Interviewer: The target is an ABC-type quaternary amine transporter: MIAVENVSKTYGGQTALAATSLDFAEGKTTVLIGPSGCGKSTLLRIIVGLITPDAGRVALDGQEMTPASAERLRHGIGYVIQDGGLFPHLTAERNVTLLARFLGRPNGEMEGRVKELADLVQLPRESLARFPANLSGGQRQRVGLMRALMLDPKLLLLDEPLGALDPITRYELQTQLKEIFERLGKTVILVTHDMGEAAYFATGEIVLMQSGKIVQRGSLDDLLERPAQPYVSQFIRAQRSPLADVPEVPSA

The starting nanobody, numbered sequentially along its chain, is: QVQLQESGGGLVQAGGSLRLSCAASGNISSLKFMGWYRQAPGKERELVASIIAGIEIGYADSVKGRFTISRDNAKNTVYLQMNSLKPEDTAVYYCAAAVSLLGPSPGFREGDMNYWGQGTQVTVSS

Predicted complex (target, then binder):
Amino acid sequence: MIAVENVSKTYGGQTALAATSLDFAEGKTTVLIGPSGCGKSTLLRIIVGLITPDAGRVALDGQEMTPASAERLRHGIGYVIQDGGLFPHLTAERNVTLLARFLGRPNGEMEGRVKELADLVQLPRESLARFPANLSGGQRQRVGLMRALMLDPKLLLLDEPLGALDPITRYELQTQLKEIFERLGKTVILVTHDMGEAAYFATGEIVLMQSGKIVQRGSLDDLLERPAQPYVSQFIRAQRSPLADVPEVPSA
Amino acid sequence: QVQLQESGGGLVQAGGSLRLSCAASGNISSLKFMGWYRQAPGKERELVASIIAGIEIGYADSVKGRFTISRDNAKNTVYLQMNSLKPEDTAVYYCAAAVSLLGPSPGFREGDMNYWGQGTQVTVSS
């Protein structure tokens, strides 16, 4: 269970996130959507404890996220960023195991977990010895997902996980991510600016943000058929793909 | 809350050497990463050398065997010894540090528990 209670953040007099309260359905994917600068990445960074809010609090399983507790609590959070966020001078395997090695986990435990995760994300085992420069964008993102899952976290946070990928690779990884989320039953918070991704991934609520505030939350139907204000419809129309009606290929 | 100050840049002829220093001050006990990045005109910032968790040392392929990163914990200073310099090494060199092992992403920003120095110019003349 994660609780966000009245959190806010201001940078140099500019509000990045106005006082925000959110709850996230356990075992579901909640999607945060909105334009660049709307506060969704700031909120994610507050939740993972990388940014201390100016007011309010975050709790993970009843434990408050503070500067003193953040390092420990982050072990229960998997964080995936755009294009993997990998250290370029470490191999894929050393990127995946970095935190576990820092924590002193046994080599045998790490080796077994890496094999399990490589199978899960469908990364060829030979790719583990490669450096990020010798991986495709999709492979780097899969390595980033393995890194995020290494300590078997209860919560996954994904910040624009598909944003740097070509359309075909994006479609392939999108399908795999959904299958992985369903298979693992993790609580997921996914940040995107793409309404198609929101529609595809959300099994909990879609939360539309603008200018540091929640504009509307609910199902896709709520946003489409019962917009809380004209901006909701404007945002959705601005995001529509001309090919939005192309049927999806069933996953294997 | 962490401040990084680079020094040691300058103009040098090809084949020469320079030693960059990055002094860290402030709340440095929690740093998990320290490293050197560089950015040539028109190119993205790239990681050149790093020390992760105090024991993982890594280098970009383009500098292996020529550059050496080291850390003096007593002075809270990280050094980059650059030998056999080439015109291709011309860039602004930035010291970077992080309190998290989530890994730096391209386009680091202040306030993400990642810290950057102001940069020091290294120019290698032919």

Designer: Every structure and outcome here is computed, not measured.

Interviewer: The first round makes S50D, I52M, I57T and D112N in the binder. S50 hydrogen-bonds to target H89, I52 packs against target F87, L90 and L98, I57 grazes H89, and D112 has no steady partner. What happens?

Designer: The set is predicted to destabilize the complex greatly, leaving no reliable pose. Disturbing I52's hydrophobic fit may contribute. The starting design remains the incumbent.

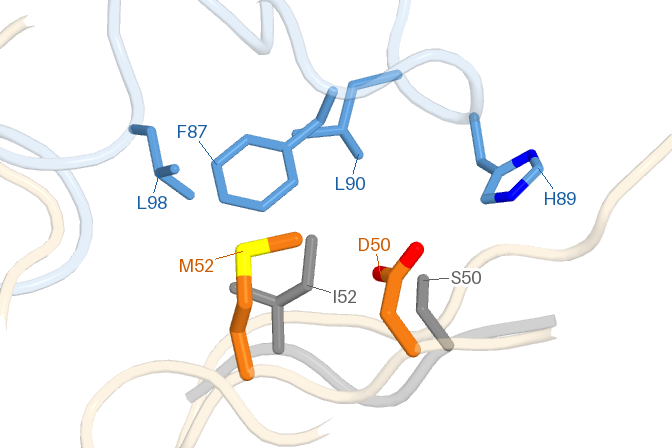
I52M and S50D near target F87, H89, L90 and L98, with old side chains gray, new ones orange and target residues blue. In every panel, a dashed line is a polar contact in that particular model; only those that persist from model to model count as bonds in the text.

Interviewer: Next come K32R, G58N, G103W and R109K. K32 touches target F102 and salt-bridges E71, G58 skims H89, G103 brushes G85, F87 and R147, and R109 sits near the like-charged R45.

Designer: They are predicted to destabilize the complex, and its geometry becomes uncertain. The charges are preserved, so tryptophan's bulk is one suspect.

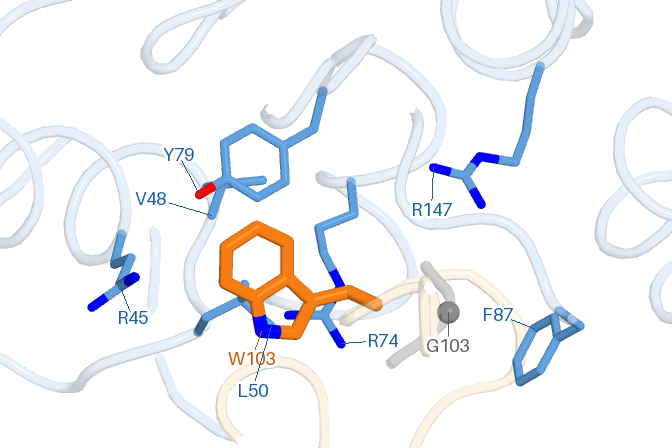
G103W, overlaid on the earlier pose, near target L50, F87 and R147.

Interviewer: What about E56Y, L101D, G103F and P104Q? E56 salt-bridges target R94 and R101, L101 rests against L98 and L99, and P104 against F87, which G103 skims.

Designer: The prediction is a destabilized complex with no trustworthy arrangement. Losing salt bridges and putting charge against leucines could both hurt.

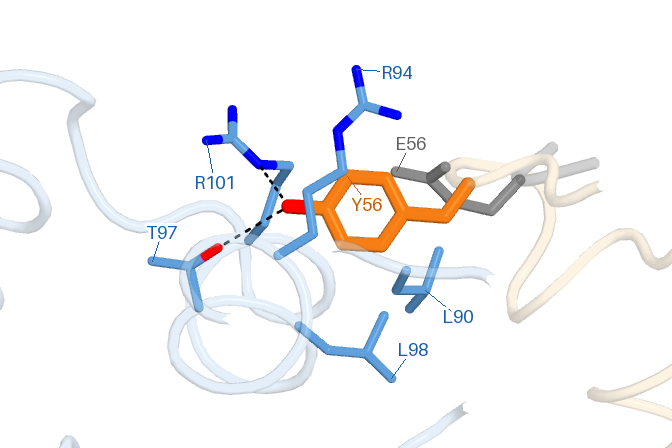
E56Y near target R94, L98 and R101.

Interviewer: And G58D alone, where glycine just reaches target H89?

Designer: It is predicted to destabilize the complex. No dependable pose emerges, but aspartate may be too large or polar here.

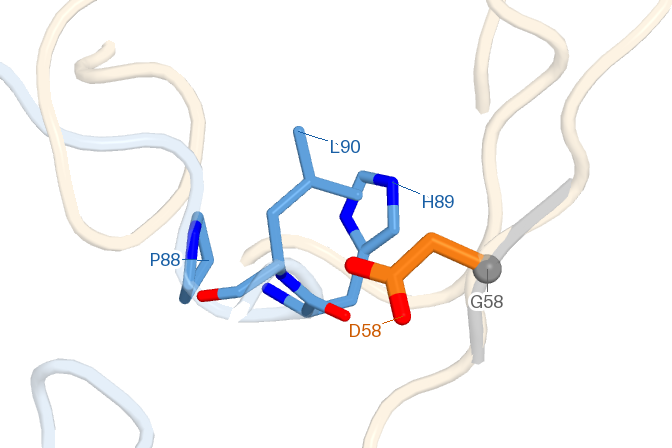
G58D, overlaid on the earlier pose, near target P88, H89 and L90.

Interviewer: Does the opposite charge, G58R, behave differently beside H89?

Designer: It too is predicted to destabilize the complex, with placement unresolved. Since both charges lose, I suspect limited room or a dislike of polar groups.

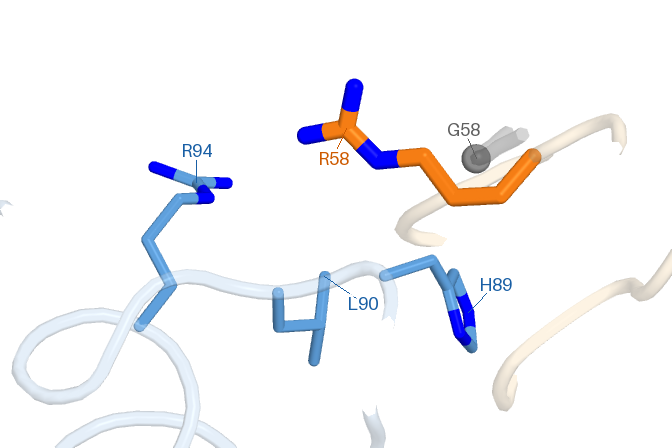
G58R near target H89, L90 and R94.

Interviewer: Now I52Y, E56R, I57M and R109D. These replace the hydrophobic contact with target F87, L90 and L98, the bridges to R94 and R101, a light touch on H89, and the charge near R45.

Designer: A large destabilization is predicted, without a credible pose. Arginine at 56 would face the target's arginines, plausibly outweighing any relief near R45.

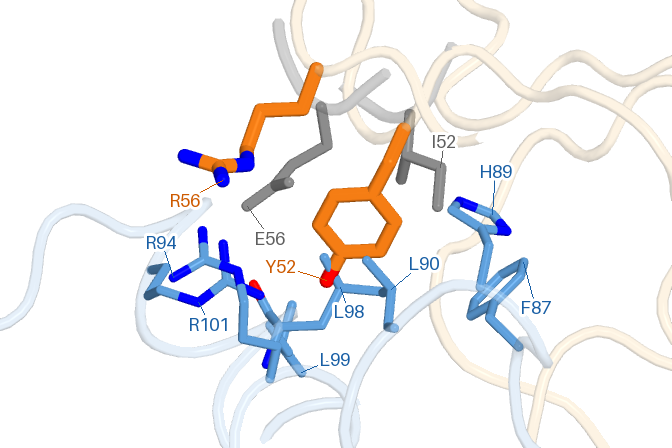
E56R and I52Y, overlaid on the earlier pose, near target F87, R94 and R101.

Interviewer: How do S50D, I52T, S100E and G103Y fare? S50 bonds to target H89, I52 meets F87, L90 and L98, S100 grazes L50 and R74, and G103 brushes F87.

Designer: Together they are predicted to destabilize the complex. The new contacts are unclear, though threonine would offer less hydrophobic surface than isoleucine.

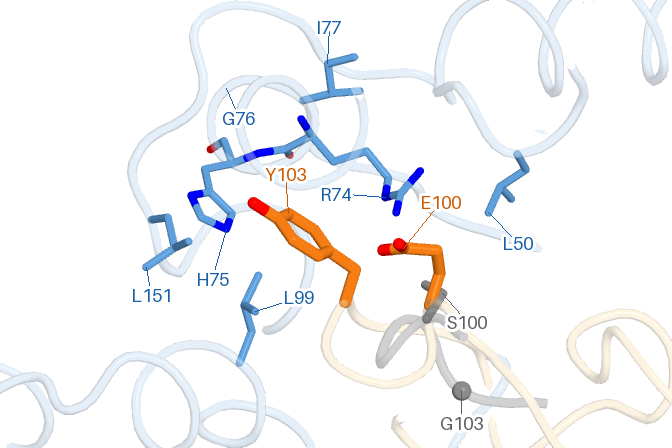
G103Y and S100E, overlaid on the earlier pose, near target L50, R74 and L99.

Interviewer: Take F33L and G103R. F33 lies against target F87, and G103 sits lightly by G85, F87 and R147.

Designer: The pair is predicted to destabilize the complex and gives no convincing pose. It removes an aromatic partner for F87 and brings positive charge toward R147; either could matter.

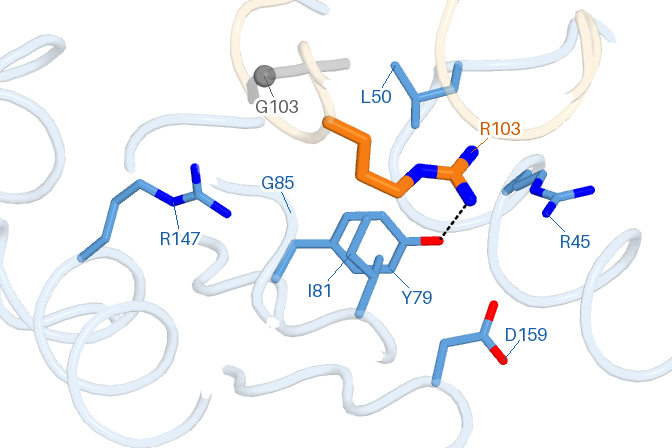
G103R near target R45, G85 and R147.

Interviewer: Then K32P, E56D, L101Q and S105K. K32 pairs with target E71, E56 with R94 and R101, L101 touches L98 and L99, and S105 skims G85.

Designer: Destabilization is predicted, with the binder's position uncertain. Proline cannot form the salt bridge, aspartate has less reach, and glutamine may suit the leucines poorly.

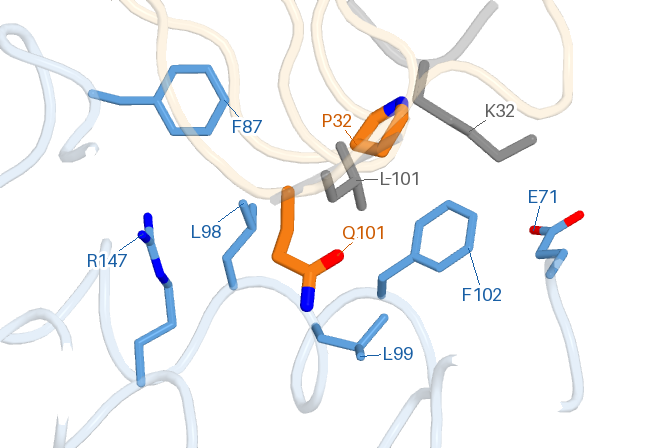
L101Q and K32P near target E71, L98, L99 and F102.

Interviewer: What of S50K and L101I, at the hydrogen bond to target H89 and the packing against L98 and L99?

Designer: They are predicted to destabilize the complex severely, and no pose is dependable. Lysine may crowd H89, or isoleucine's branching may fit badly.

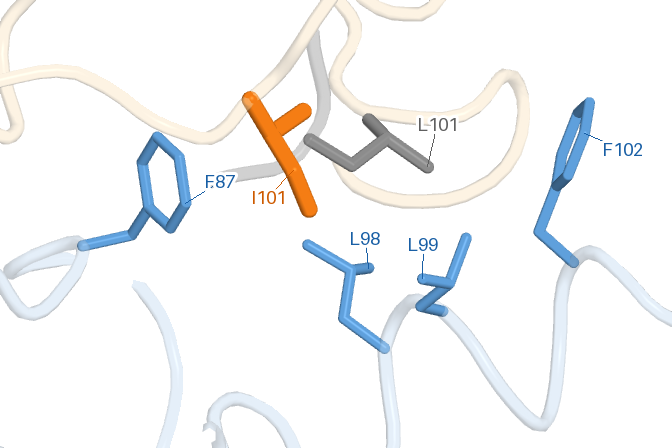
L101I near target F87, L98, L99 and F102.

Interviewer: Consider I57L and Y59D. I57 only grazes target H89, and Y59 has no consistent contact.

Designer: This pair is predicted to destabilize the complex, leaving its structure in doubt. The contacts don't explain why.

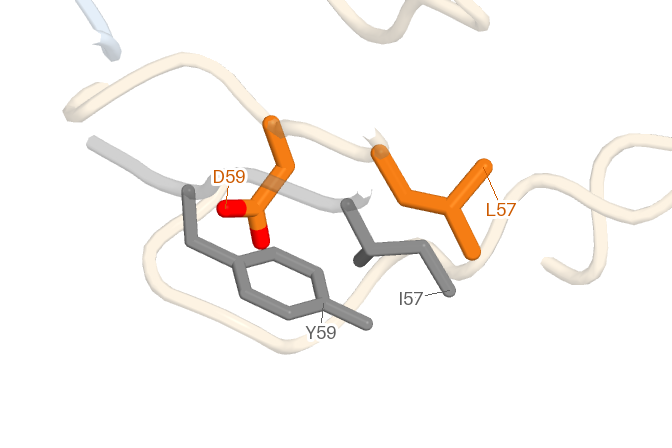
I57L and Y59D, with no target residue close enough to draw.

Interviewer: And K32S alone, replacing the lysine that touches target F102 and bridges to E71?

Designer: That is predicted to destabilize the complex. There is no reliable pose, but serine lacks lysine's charge and reach. Arginine and proline also appeared in losing sets, so lysine's particular fit may matter.

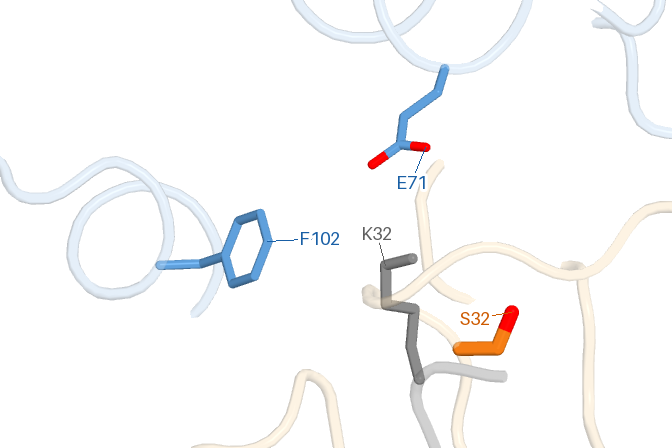
K32S near target E71 and F102.

Interviewer: Next are Y59E, L101S, G103P and S105H. Y59 has no steady partner, L101 meets target L98 and L99, and G103 and S105 both brush G85.

Designer: The complex is predicted to be strongly destabilized, with no clear arrangement. Serine gives up hydrophobic surface, and proline may distort CDR3. The starting design is still the incumbent.

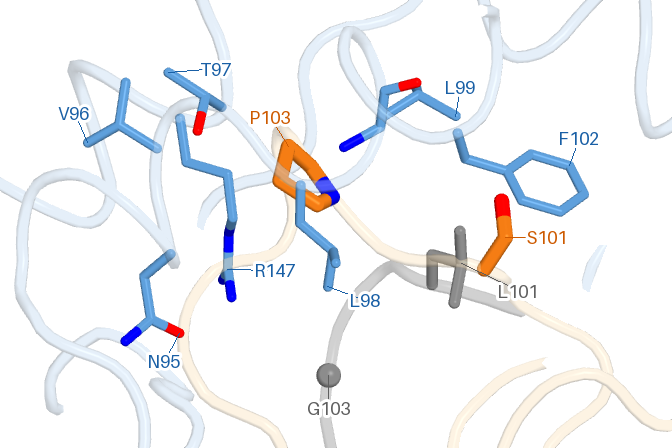
L101S and G103P, overlaid on the earlier pose, near target L98, L99 and R147.

Interviewer: What about A53L and G58A in CDR2? A53 touches target F102, and G58 skims H89.

Designer: They are predicted to stabilize the complex greatly, and this becomes the incumbent. Binder L53 reaches target L98 as well as F102, while A58 nestles against H89 and L90. Leucine probably fills hydrophobic space, and a methyl may fit where larger polar groups did not, though neither change is isolated.

The pose shifts too. Target H89 loses its bond to binder S50 but gains a backbone hydrogen bond with L47 and packing from A60. Binder L101 takes over from P104 against target F87.

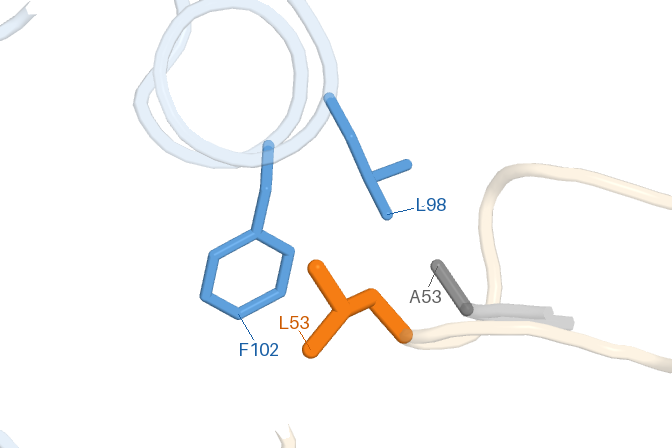
A53L near target L98 and F102.

Interviewer: On that incumbent comes P106F, in CDR3. The proline has no steady target contact.

Designer: It is predicted to stabilize the complex and is carried forward. F106 packs against target L99, and binder F108 gains a backbone-to-backbone hydrogen bond with G85, while binder L102 loses contact with R74. The ring probably adds hydrophobic burial, and removing proline may let the loop adjust.

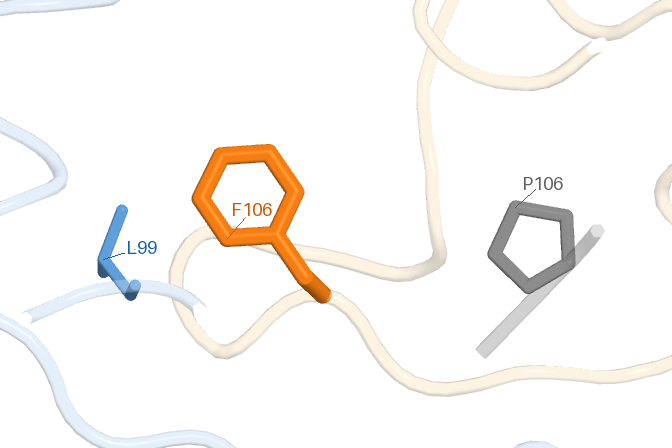
P106F near target L99, with the old binder overlaid on the new pose.

Interviewer: Now M34L, L101Y, F108G and M113L. Neither methionine has a steady partner. L101 touches target F87, while F108 bonds to G85 and rests against L86, F87 and P88.

Designer: The set is predicted to stabilize the complex and becomes the incumbent. Y101 spans target F87, L98 and L99, and L113 meets target L50; L34 and G108 make no steady contact. The pose shifts again: binder L53 gains L99, F106 gains L50 and I81, and I52 loses L90. Broader hydrophobic coverage may outweigh F108's lost contacts, but no single change can take the credit.

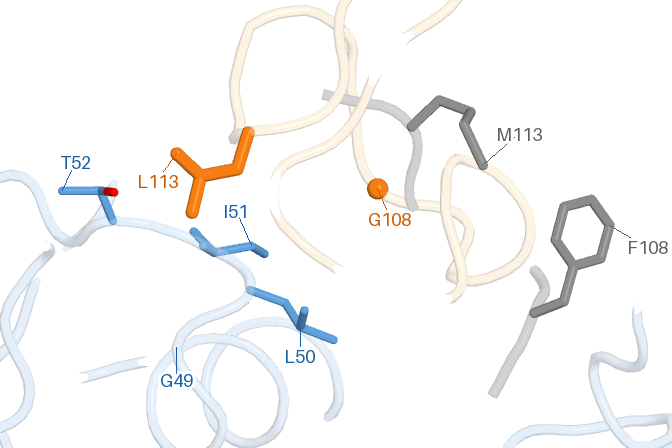
F108G and M113L near target G49, L50 and I51, with the old binder overlaid on the new pose.

Interviewer: Which design is best overall?

Designer: This incumbent, carrying M34L, A53L, G58A, L101Y, P106F, F108G and M113L. Its interface is confidently modelled, and it is predicted to form a far more stable complex than the start: QVQLQESGGGLVQAGGSLRLSCAASGNISSLKFLGWYRQAPGKERELVASIILGIEIAYADSVKGRFTISRDNAKNTVYLQMNSLKPEDTAVYYCAAAVSYLGPSFGGREGDLNYWGQGTQVTVSS

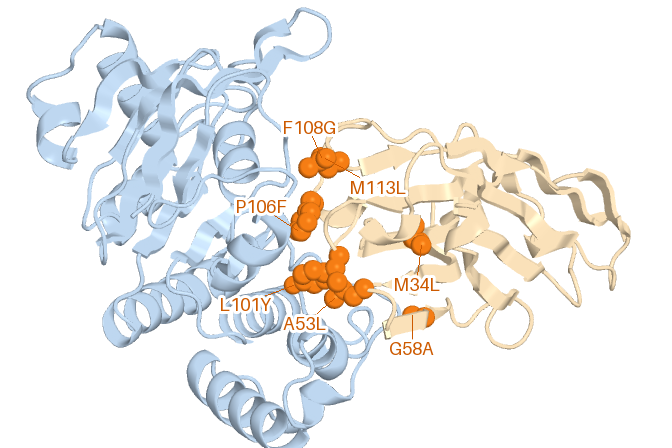
The final complex, with the target pale blue, the binder pale orange and changed side chains as orange spheres.

Interviewer: So what does this target want from a binder?

Designer: The predictions favor hydrophobic coverage of target F87, L98, L99 and F102, supplied by binder F33, I52, L53, I55 and Y101. They also favor an aromatic at 106 against target L50, Y79 and I81, with binder L113 also on L50 and L102 against R147.

Around that core, they favor lysine at 32 for target E71 and glutamate at 56 for R94 and R101. Target H89 is met by binder L47 and small alanines at 58 and 60.

They disfavor charged residues at 58 and serine at 32, each tried alone on the starting design. More tentatively, since these changes came in groups, avoid replacing I52, E56 or G103, or putting small or polar nonaromatic side chains at 101.